# Questions on an antibody Fv against a DUF3291 domain-containing protein

Target, a DUF3291 domain-containing protein from Actinomycetes: MPGPVDPLDGPVVVSVTELLADHRRDLPGVVLKGLRMRMGWYAMPGAVGLWLWSLPAKGIGGSISVWASEDDLQRFVGLPHHVDIMKRYGTRSTVRSTKWCADKFEPNLVIERARIWITGRPT

Starting binder, an antibody Fv whose VH and VL are each numbered sequentially: VH: EVQLVESGGGLVQPGGSLRLSCAASGFTINRYAIHWVRQAPGKGLEWVASINTLFDKTYYADSVKGRFTISADTSKNTAYLQMNSLRAEDTAVYYCARGPLFISRTSGELSYWGQGTLVTVSS VL: DIQMTQSPSSLSASVGDRVTITCRASQSIYEDLAWYQQKPGKAPKLLIYSFDSLQSGVPSRFSGSRSGTDFTLTISSLQPEDFATYYCQQVYDTPSTFGQGTKVEIK

The structures and binding effects described here are all computed predictions; nothing has been measured.

## 1. VH S104->T with VL D32->S

Is binding better after S104->T in VH and D32->S in VL, or not? The reference is the starting binder. Its VH S104, in CDR-H3, lies against target V95 and hydrogen-bonds to that residue's backbone. Its VL D32, in CDR-L1, only grazes target S97 and T98.

Prediction: Not better; about the same. T104 merely brushes V95, and VL S32 has no steady contact. New hydrogen bonds from VH L54 to target K87 and from VL E31 to target T98 may offset the losses. The reference stays as it is.

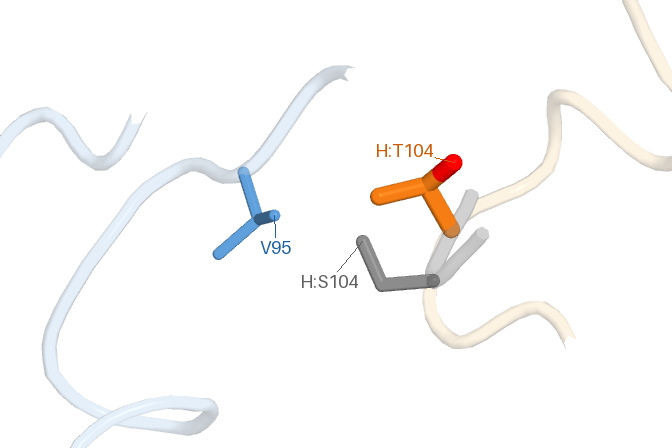
VH S104->T beside target V95, with the old side chain in gray, the new one in orange and the target's residues in blue. Each close-up shows one of several predicted models, with close polar atoms joined by dashes; a bond that most other predictions lack is treated as absent in the text.

## 2. VH S104->E

Would you be able to tell me whether S104->E in VH damages the interface between this binder and the target? The reference still has S104, hydrogen-bonded to the backbone of target V95.

Prediction: No, it likely benefits binding. E104 lies against target V95 and R96 and hydrogen-bonds to S97, through both that residue's backbone and its side chain. Neighboring VH R105 also gains a hydrogen bond to the S97 backbone. Glutamate is longer than serine and probably reaches more of this polar strand. E104 is carried forward.

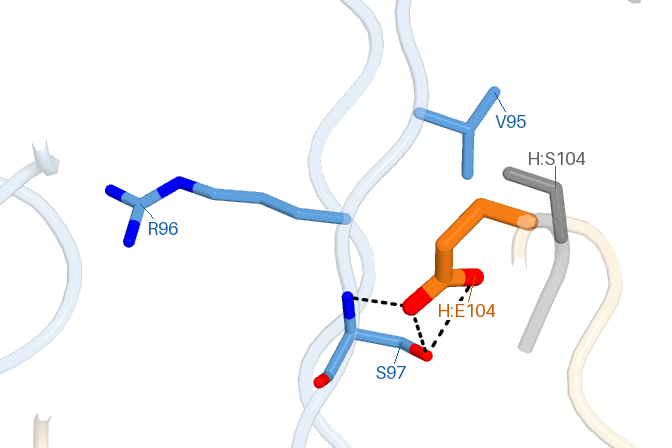
VH S104->E beside target V95, R96 and S97.

## 3. VH R31->I with VL E31->Q

Is binding to the target worse or better with R31->I in VH and E31->Q in VL? VH R31, in CDR-H1, lies against target R75 and hydrogen-bonds to the backbones of R75 and G78. VL E31, in CDR-L1, just skims target W117.

Prediction: Better. VH I31 rests on target Q74 and R75, while VL Q31 hydrogen-bonds to T98 and R113 and lies against W117. Removing a positive charge beside the positive R75 may help, but the two edits come together and neither can be credited alone. Both join the reference.

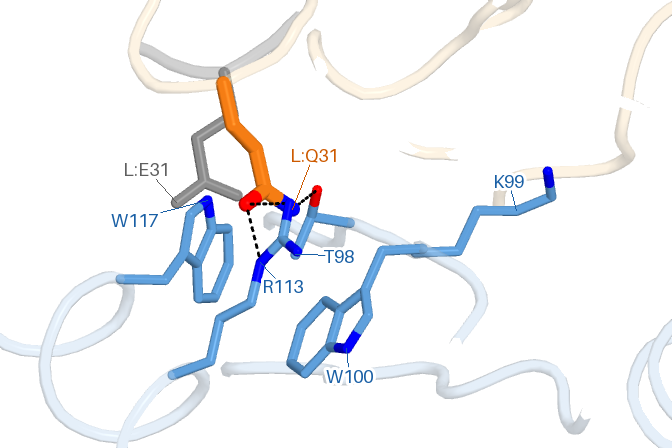
VL E31->Q beside target T98, K99, W100, R113 and W117.

## 4. VH I31->R, L54->Q and F55->L with VL D52->F

Does the variant with I31->R, L54->Q and F55->L in VH and D52->F in VL bind the target less well than the running best? In the reference, VH I31 touches target Q74 and R75. L54 and F55, in CDR-H2, both cover V83 and reach K87. VL D52, in CDR-L2, forms a salt bridge with target R113.

Prediction: Yes, far less well. The model finds no dependable placement for this variant, so it has no new contacts to read. Phenylalanine cannot keep the salt bridge to R113, which may contribute, but four edits at once hide the main cause. None is kept.

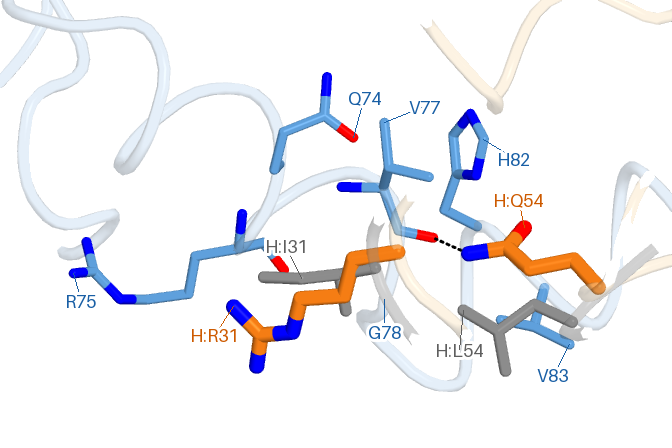
VH I31->R and L54->Q beside target Q74, R75, V77, G78, H82 and V83.

## 5. VH I31->N, D56->G, E104->S and R105->Y

Evaluate how I31->N, D56->G, E104->S and R105->Y, all in VH, affect this binder compared with the running best. I31 lies on target Q74 and R75, and D56 grazes K87. E104 covers V95, R96 and S97 with hydrogen bonds to S97, and R105 bonds to the S97 backbone.

Prediction: It probably underperforms the reference. N31 and S104 keep only fleeting contacts, and G56 and Y105 have no steady ones. VH F102 shifts toward target V77 and H82, leaving T98 and K99. Serine lacks glutamate's length and charge, which may explain part of the loss, though the edits are not separated. The reference stands.

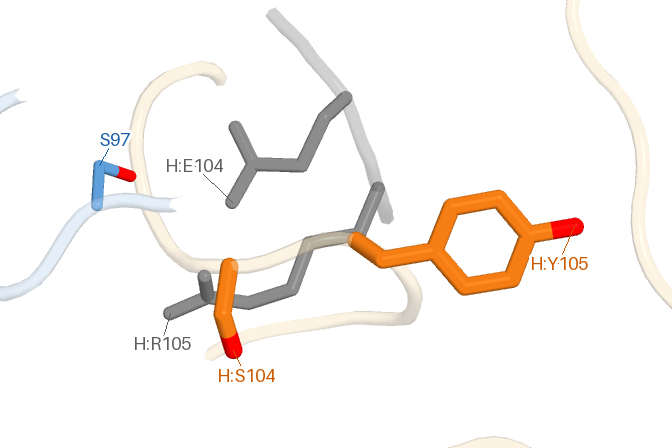
VH E104->S and R105->Y beside target S97, with the old binder laid onto the new pose.

## 6. VH L101->F

Is binding better after L101->F in VH, or not? L101 sits in CDR-H3, where its backbone hydrogen-bonds to target Q74.

Prediction: Better, yes. F101 lies against target L73 and V77, and its backbone now bonds to S97. The whole binder also shifts: VH I31 moves from Q74 to V83, and VH Y32 exchanges a hydrogen bond with D71 for one with Q74. The larger aromatic side chain probably covers more of the greasy helix surface. F101 enters the reference.

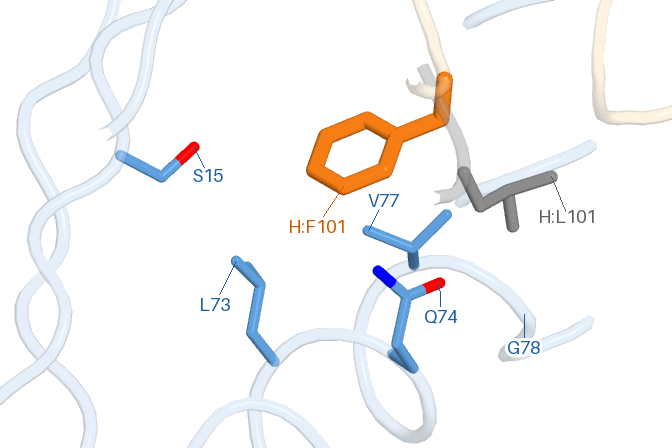
VH L101->F beside target S15, L73, Q74, V77 and G78.

## 7. VH R105->V with VL S53->W

Would you be able to tell me whether R105->V in VH and S53->W in VL damage the interface between this binder and the target? VH R105 now only skims target T94. VL S53, in CDR-L2, sits against target W100 and C101 and hydrogen-bonds to the C101 backbone.

Prediction: Yes, binding likely suffers, and by a large margin. The model cannot settle on a reliable arrangement, so the new contacts are unknown. Tryptophan is far bulkier than serine and may not fit this close contact, but the pair of edits leaves that unproven. Neither is kept.

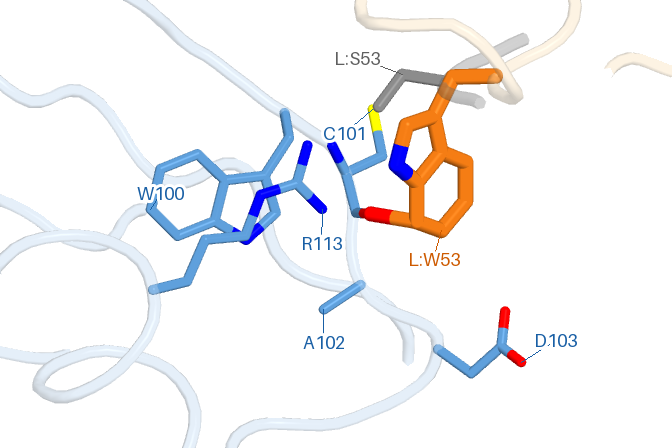
VL S53->W beside target W100, C101, A102, D103 and R113.

## 8. VL S50->T

Is binding to the target worse or better with S50->T in VL? S50, in CDR-L2, hydrogen-bonds through its side chain to target T98 and the K99 backbone, and through its own backbone to R113.

Prediction: Worse. T50 keeps the bonds to K99 and R113 and adds contact with W100, but the one to T98 is gone. VL Q31 also loses its bond to T98, and VH K57 loses one to the S93 backbone. These lost polar contacts probably outweigh the added packing. S50 remains in the reference.

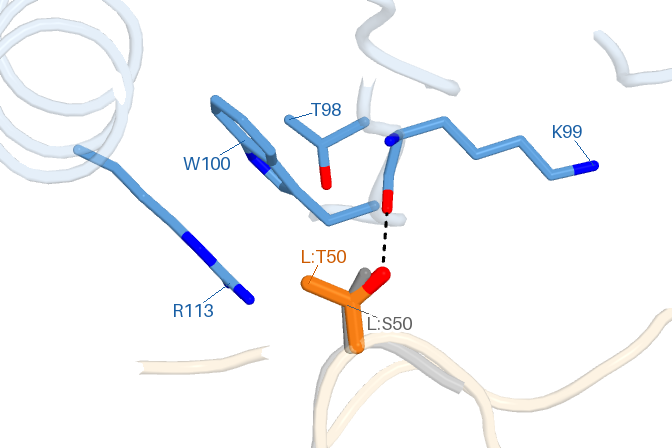
VL S50->T beside target T98, K99, W100 and R113.

## 9. VH F102->L with I103->T

Does the variant with F102->L and I103->T in VH bind the target less well than the running best? Both residues are in CDR-H3. F102 lies against target V77, H82 and M86, and I103 against S97.

Prediction: No, about as well. L102 still covers H82 and M86, adds T17, and bonds to S97 through its backbone. T103 just brushes V95 and S97. Leucine is also greasy, which probably preserves much of the contact F102 makes. With no gain, the reference is unchanged.

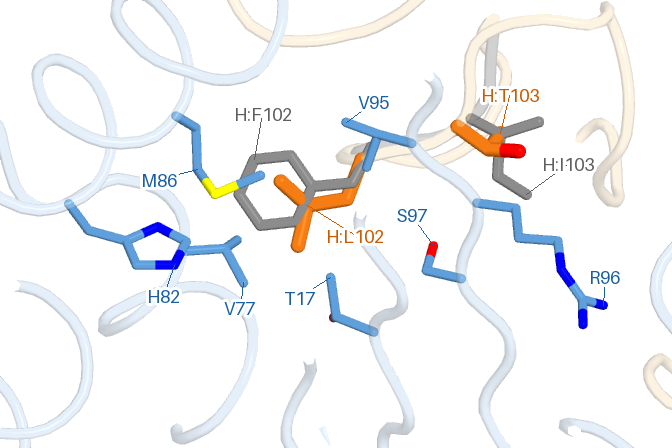
VH F102->L and I103->T beside target T17, V77, H82, M86, V95, R96 and S97.

## 10. VH F102->H

Evaluate how F102->H in VH affects this binder compared with the running best. The starting point is again F102, resting on target V77, H82 and M86.

Prediction: It probably underperforms the reference, and badly. H102 hydrogen-bonds to target S97 but leaves all three former partners. The binder shifts, and VH I31 and F55 lose contacts with V83 and V95. Histidine is aromatic but more polar than phenylalanine or leucine, so it probably suits this greasy patch poorly. F102 stays.

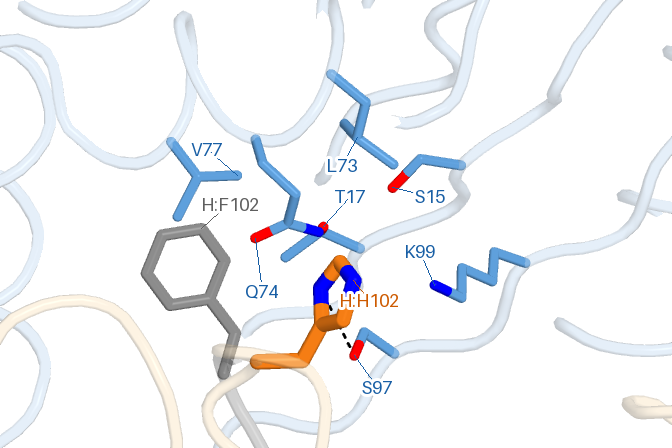
VH F102->H beside target S15, T17, L73, Q74, V77, S97 and K99.

## 11. VH I103->T with VL D32->G, S50->T and F51->L

Is binding better after I103->T in VH and D32->G, S50->T and F51->L in VL, or not? VH I103 touches target S97. VL D32 hydrogen-bonds to W117, S50 bonds to T98, K99 and R113, and F51 lies against R113.

Prediction: Better, yes. Yet T103 and L51 make only light contact, G32 makes none that lasts, and T50 again loses T98 while keeping K99 and R113. VH E104 gains a backbone-to-backbone hydrogen bond with V95. The contacts do not clearly explain the gain. S50->T alone is predicted to be worse, so its effect seems to depend on its companions. All four edits are carried forward.

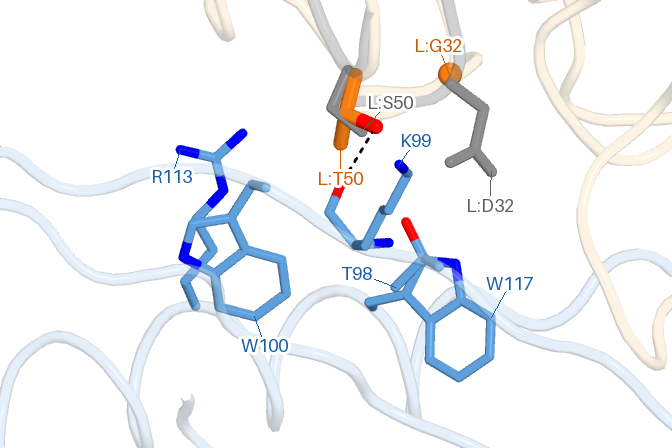
VL S50->T and D32->G beside target T98, K99, W100, R113 and W117.

## 12. VH L54->F

Would you be able to tell me whether L54->F in VH damages the interface between this binder and the target? L54, in CDR-H2, lies against target K87.

Prediction: Yes, binding likely suffers. F54 touches both M86 and K87, but its neighbors pay: VH I31 leaves V83, F55 trades M86 for T91, and K57 loses its bond to the S93 backbone. The bulkier ring probably disturbs the surrounding contacts. L54 is retained.

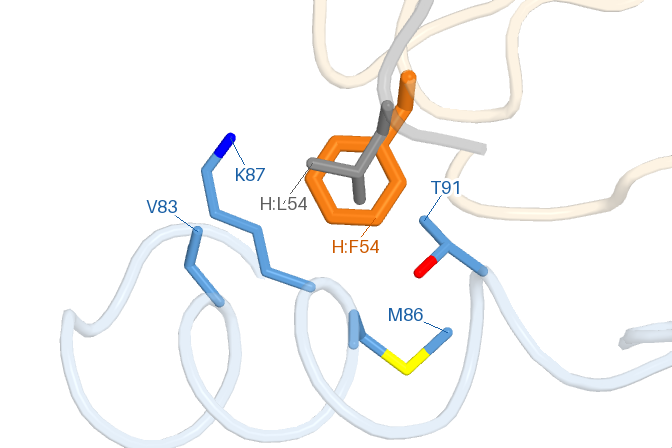
VH L54->F beside target V83, M86, K87 and T91.

## 13. VH Y32->I

Is binding to the target worse or better with Y32->I in VH? Y32, in CDR-H1, hydrogen-bonds to target Q74.

Prediction: Neither; about unchanged. I32 cannot make that side-chain bond and has no steady contact. VH F101 moves from L73 to Q74, and K57 gains a hydrogen bond to the G90 backbone, which may compensate. The reference keeps Y32.

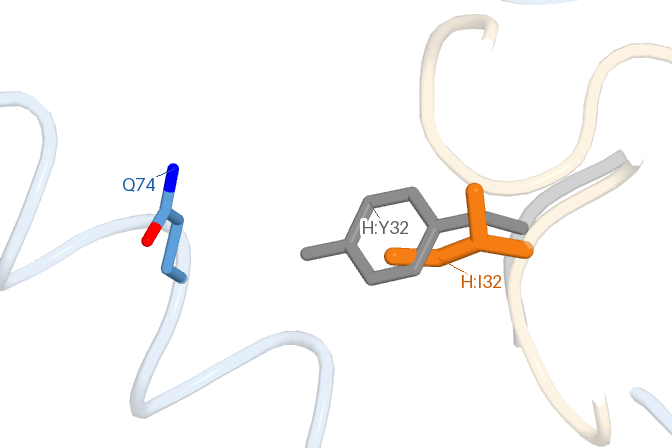
VH Y32->I beside target Q74.

## 14. VH F101->L and T103->I with VL Q31->E and T50->S

Does the variant with F101->L and T103->I in VH and Q31->E and T50->S in VL bind the target less well than the running best? VH F101 covers target L73 and V77, and T103 grazes V95, R96 and S97. VL Q31 brushes R113 and I116, while T50 holds K99, W100 and R113.

Prediction: Yes, far less well. L101 keeps only V77, I103 turns to M86, and VH F102 loses H82 and M86. VL E31 gains hydrogen bonds to T98 and W117, S50 keeps most of T50's contacts, and VH E109 forms a salt bridge with K99, yet none of this rescues the variant. Leucine's smaller surface at 101 may contribute, but the edits are not isolated. The reference remains.

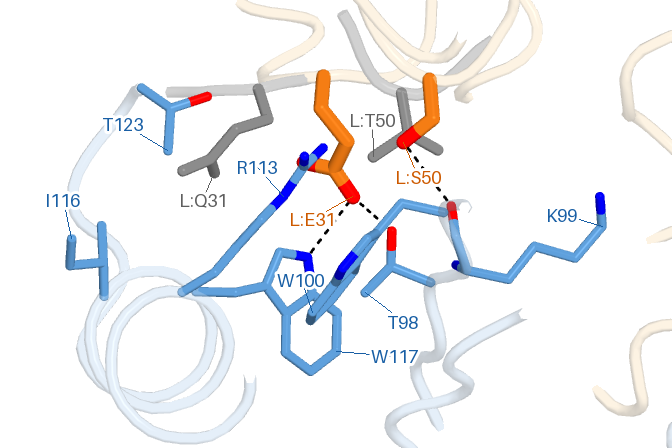
VL T50->S and Q31->E beside target T98, K99, W100, R113, I116, W117 and T123.

## 15. VH L54->I

Evaluate how L54->I in VH affects this binder compared with the running best. L54 rests on target K87.

Prediction: It probably matches the reference. I54 rests on K87 as well. The two side chains are similar in size and equally free of charge, which probably explains the small effect. L54 stays.

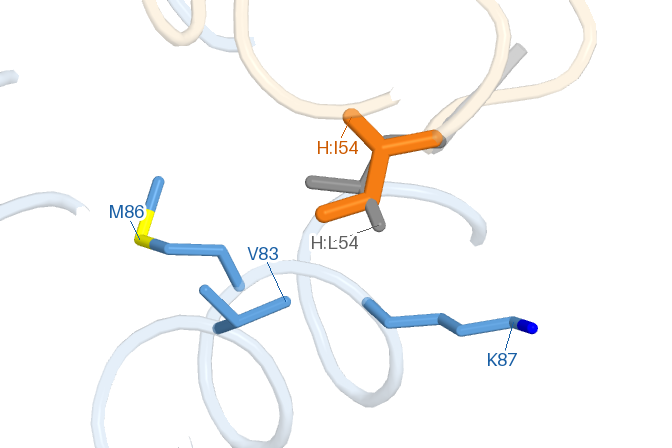
VH L54->I beside target V83, M86 and K87.

## What does this target want from a binder?

The best design overall is the variant from question 11, predicted to bind far better than the starting binder. It carries R31->I, L101->F, I103->T and S104->E in VH, and E31->Q, D32->G, S50->T and F51->L in VL.

Final binder, VH and VL: VH: EVQLVESGGGLVQPGGSLRLSCAASGFTINIYAIHWVRQAPGKGLEWVASINTLFDKTYYADSVKGRFTISADTSKNTAYLQMNSLRAEDTAVYYCARGPFFTERTSGELSYWGQGTLVTVSS VL: DIQMTQSPSSLSASVGDRVTITCRASQSIYQGLAWYQQKPGKAPKLLIYTLDSLQSGVPSRFSGSRSGTDFTLTISSLQPEDFATYYCQQVYDTPSTFGQGTKVEIK

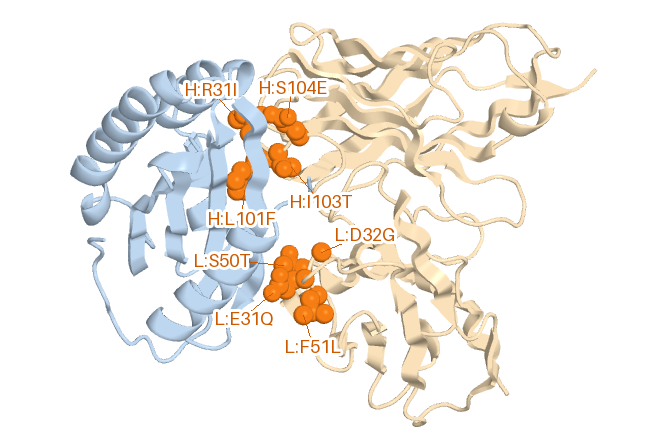
The whole final complex, with the target in pale blue, the binder in pale orange and the side chains that differ from the start as orange spheres.

The predictions favor a greasy CDR-H3 tip against the target helix residues L73, V77, H82 and M86. At VH 101, phenylalanine is favored over leucine. At VH 102, phenylalanine or leucine looks suitable, while histidine is best avoided. Next to them, glutamate at VH 104 suits the strand around V95 and S97 better than serine.

In CDR-H2, a mid-sized greasy residue at VH 54 suits the area near K87: leucine and isoleucine look equivalent, and phenylalanine seems too large. In CDR-H1, isoleucine at VH 31 appears helpful near R75 and V83, though it is never tested alone. Tyrosine at VH 32 looks replaceable.

On the VL side, CDR-L2 meets K99, W100, C101 and R113. Keeping the negative charge of D52 opposite R113 and the small S53 against W100 and C101 seems prudent, although the variants that change them also change other residues. Position 50 needs a small side chain that can hydrogen-bond to the K99 backbone; whether serine or threonine is better depends on the surrounding sequence. Glutamine at VL 31 arrives with a gain, but its own share is unknown.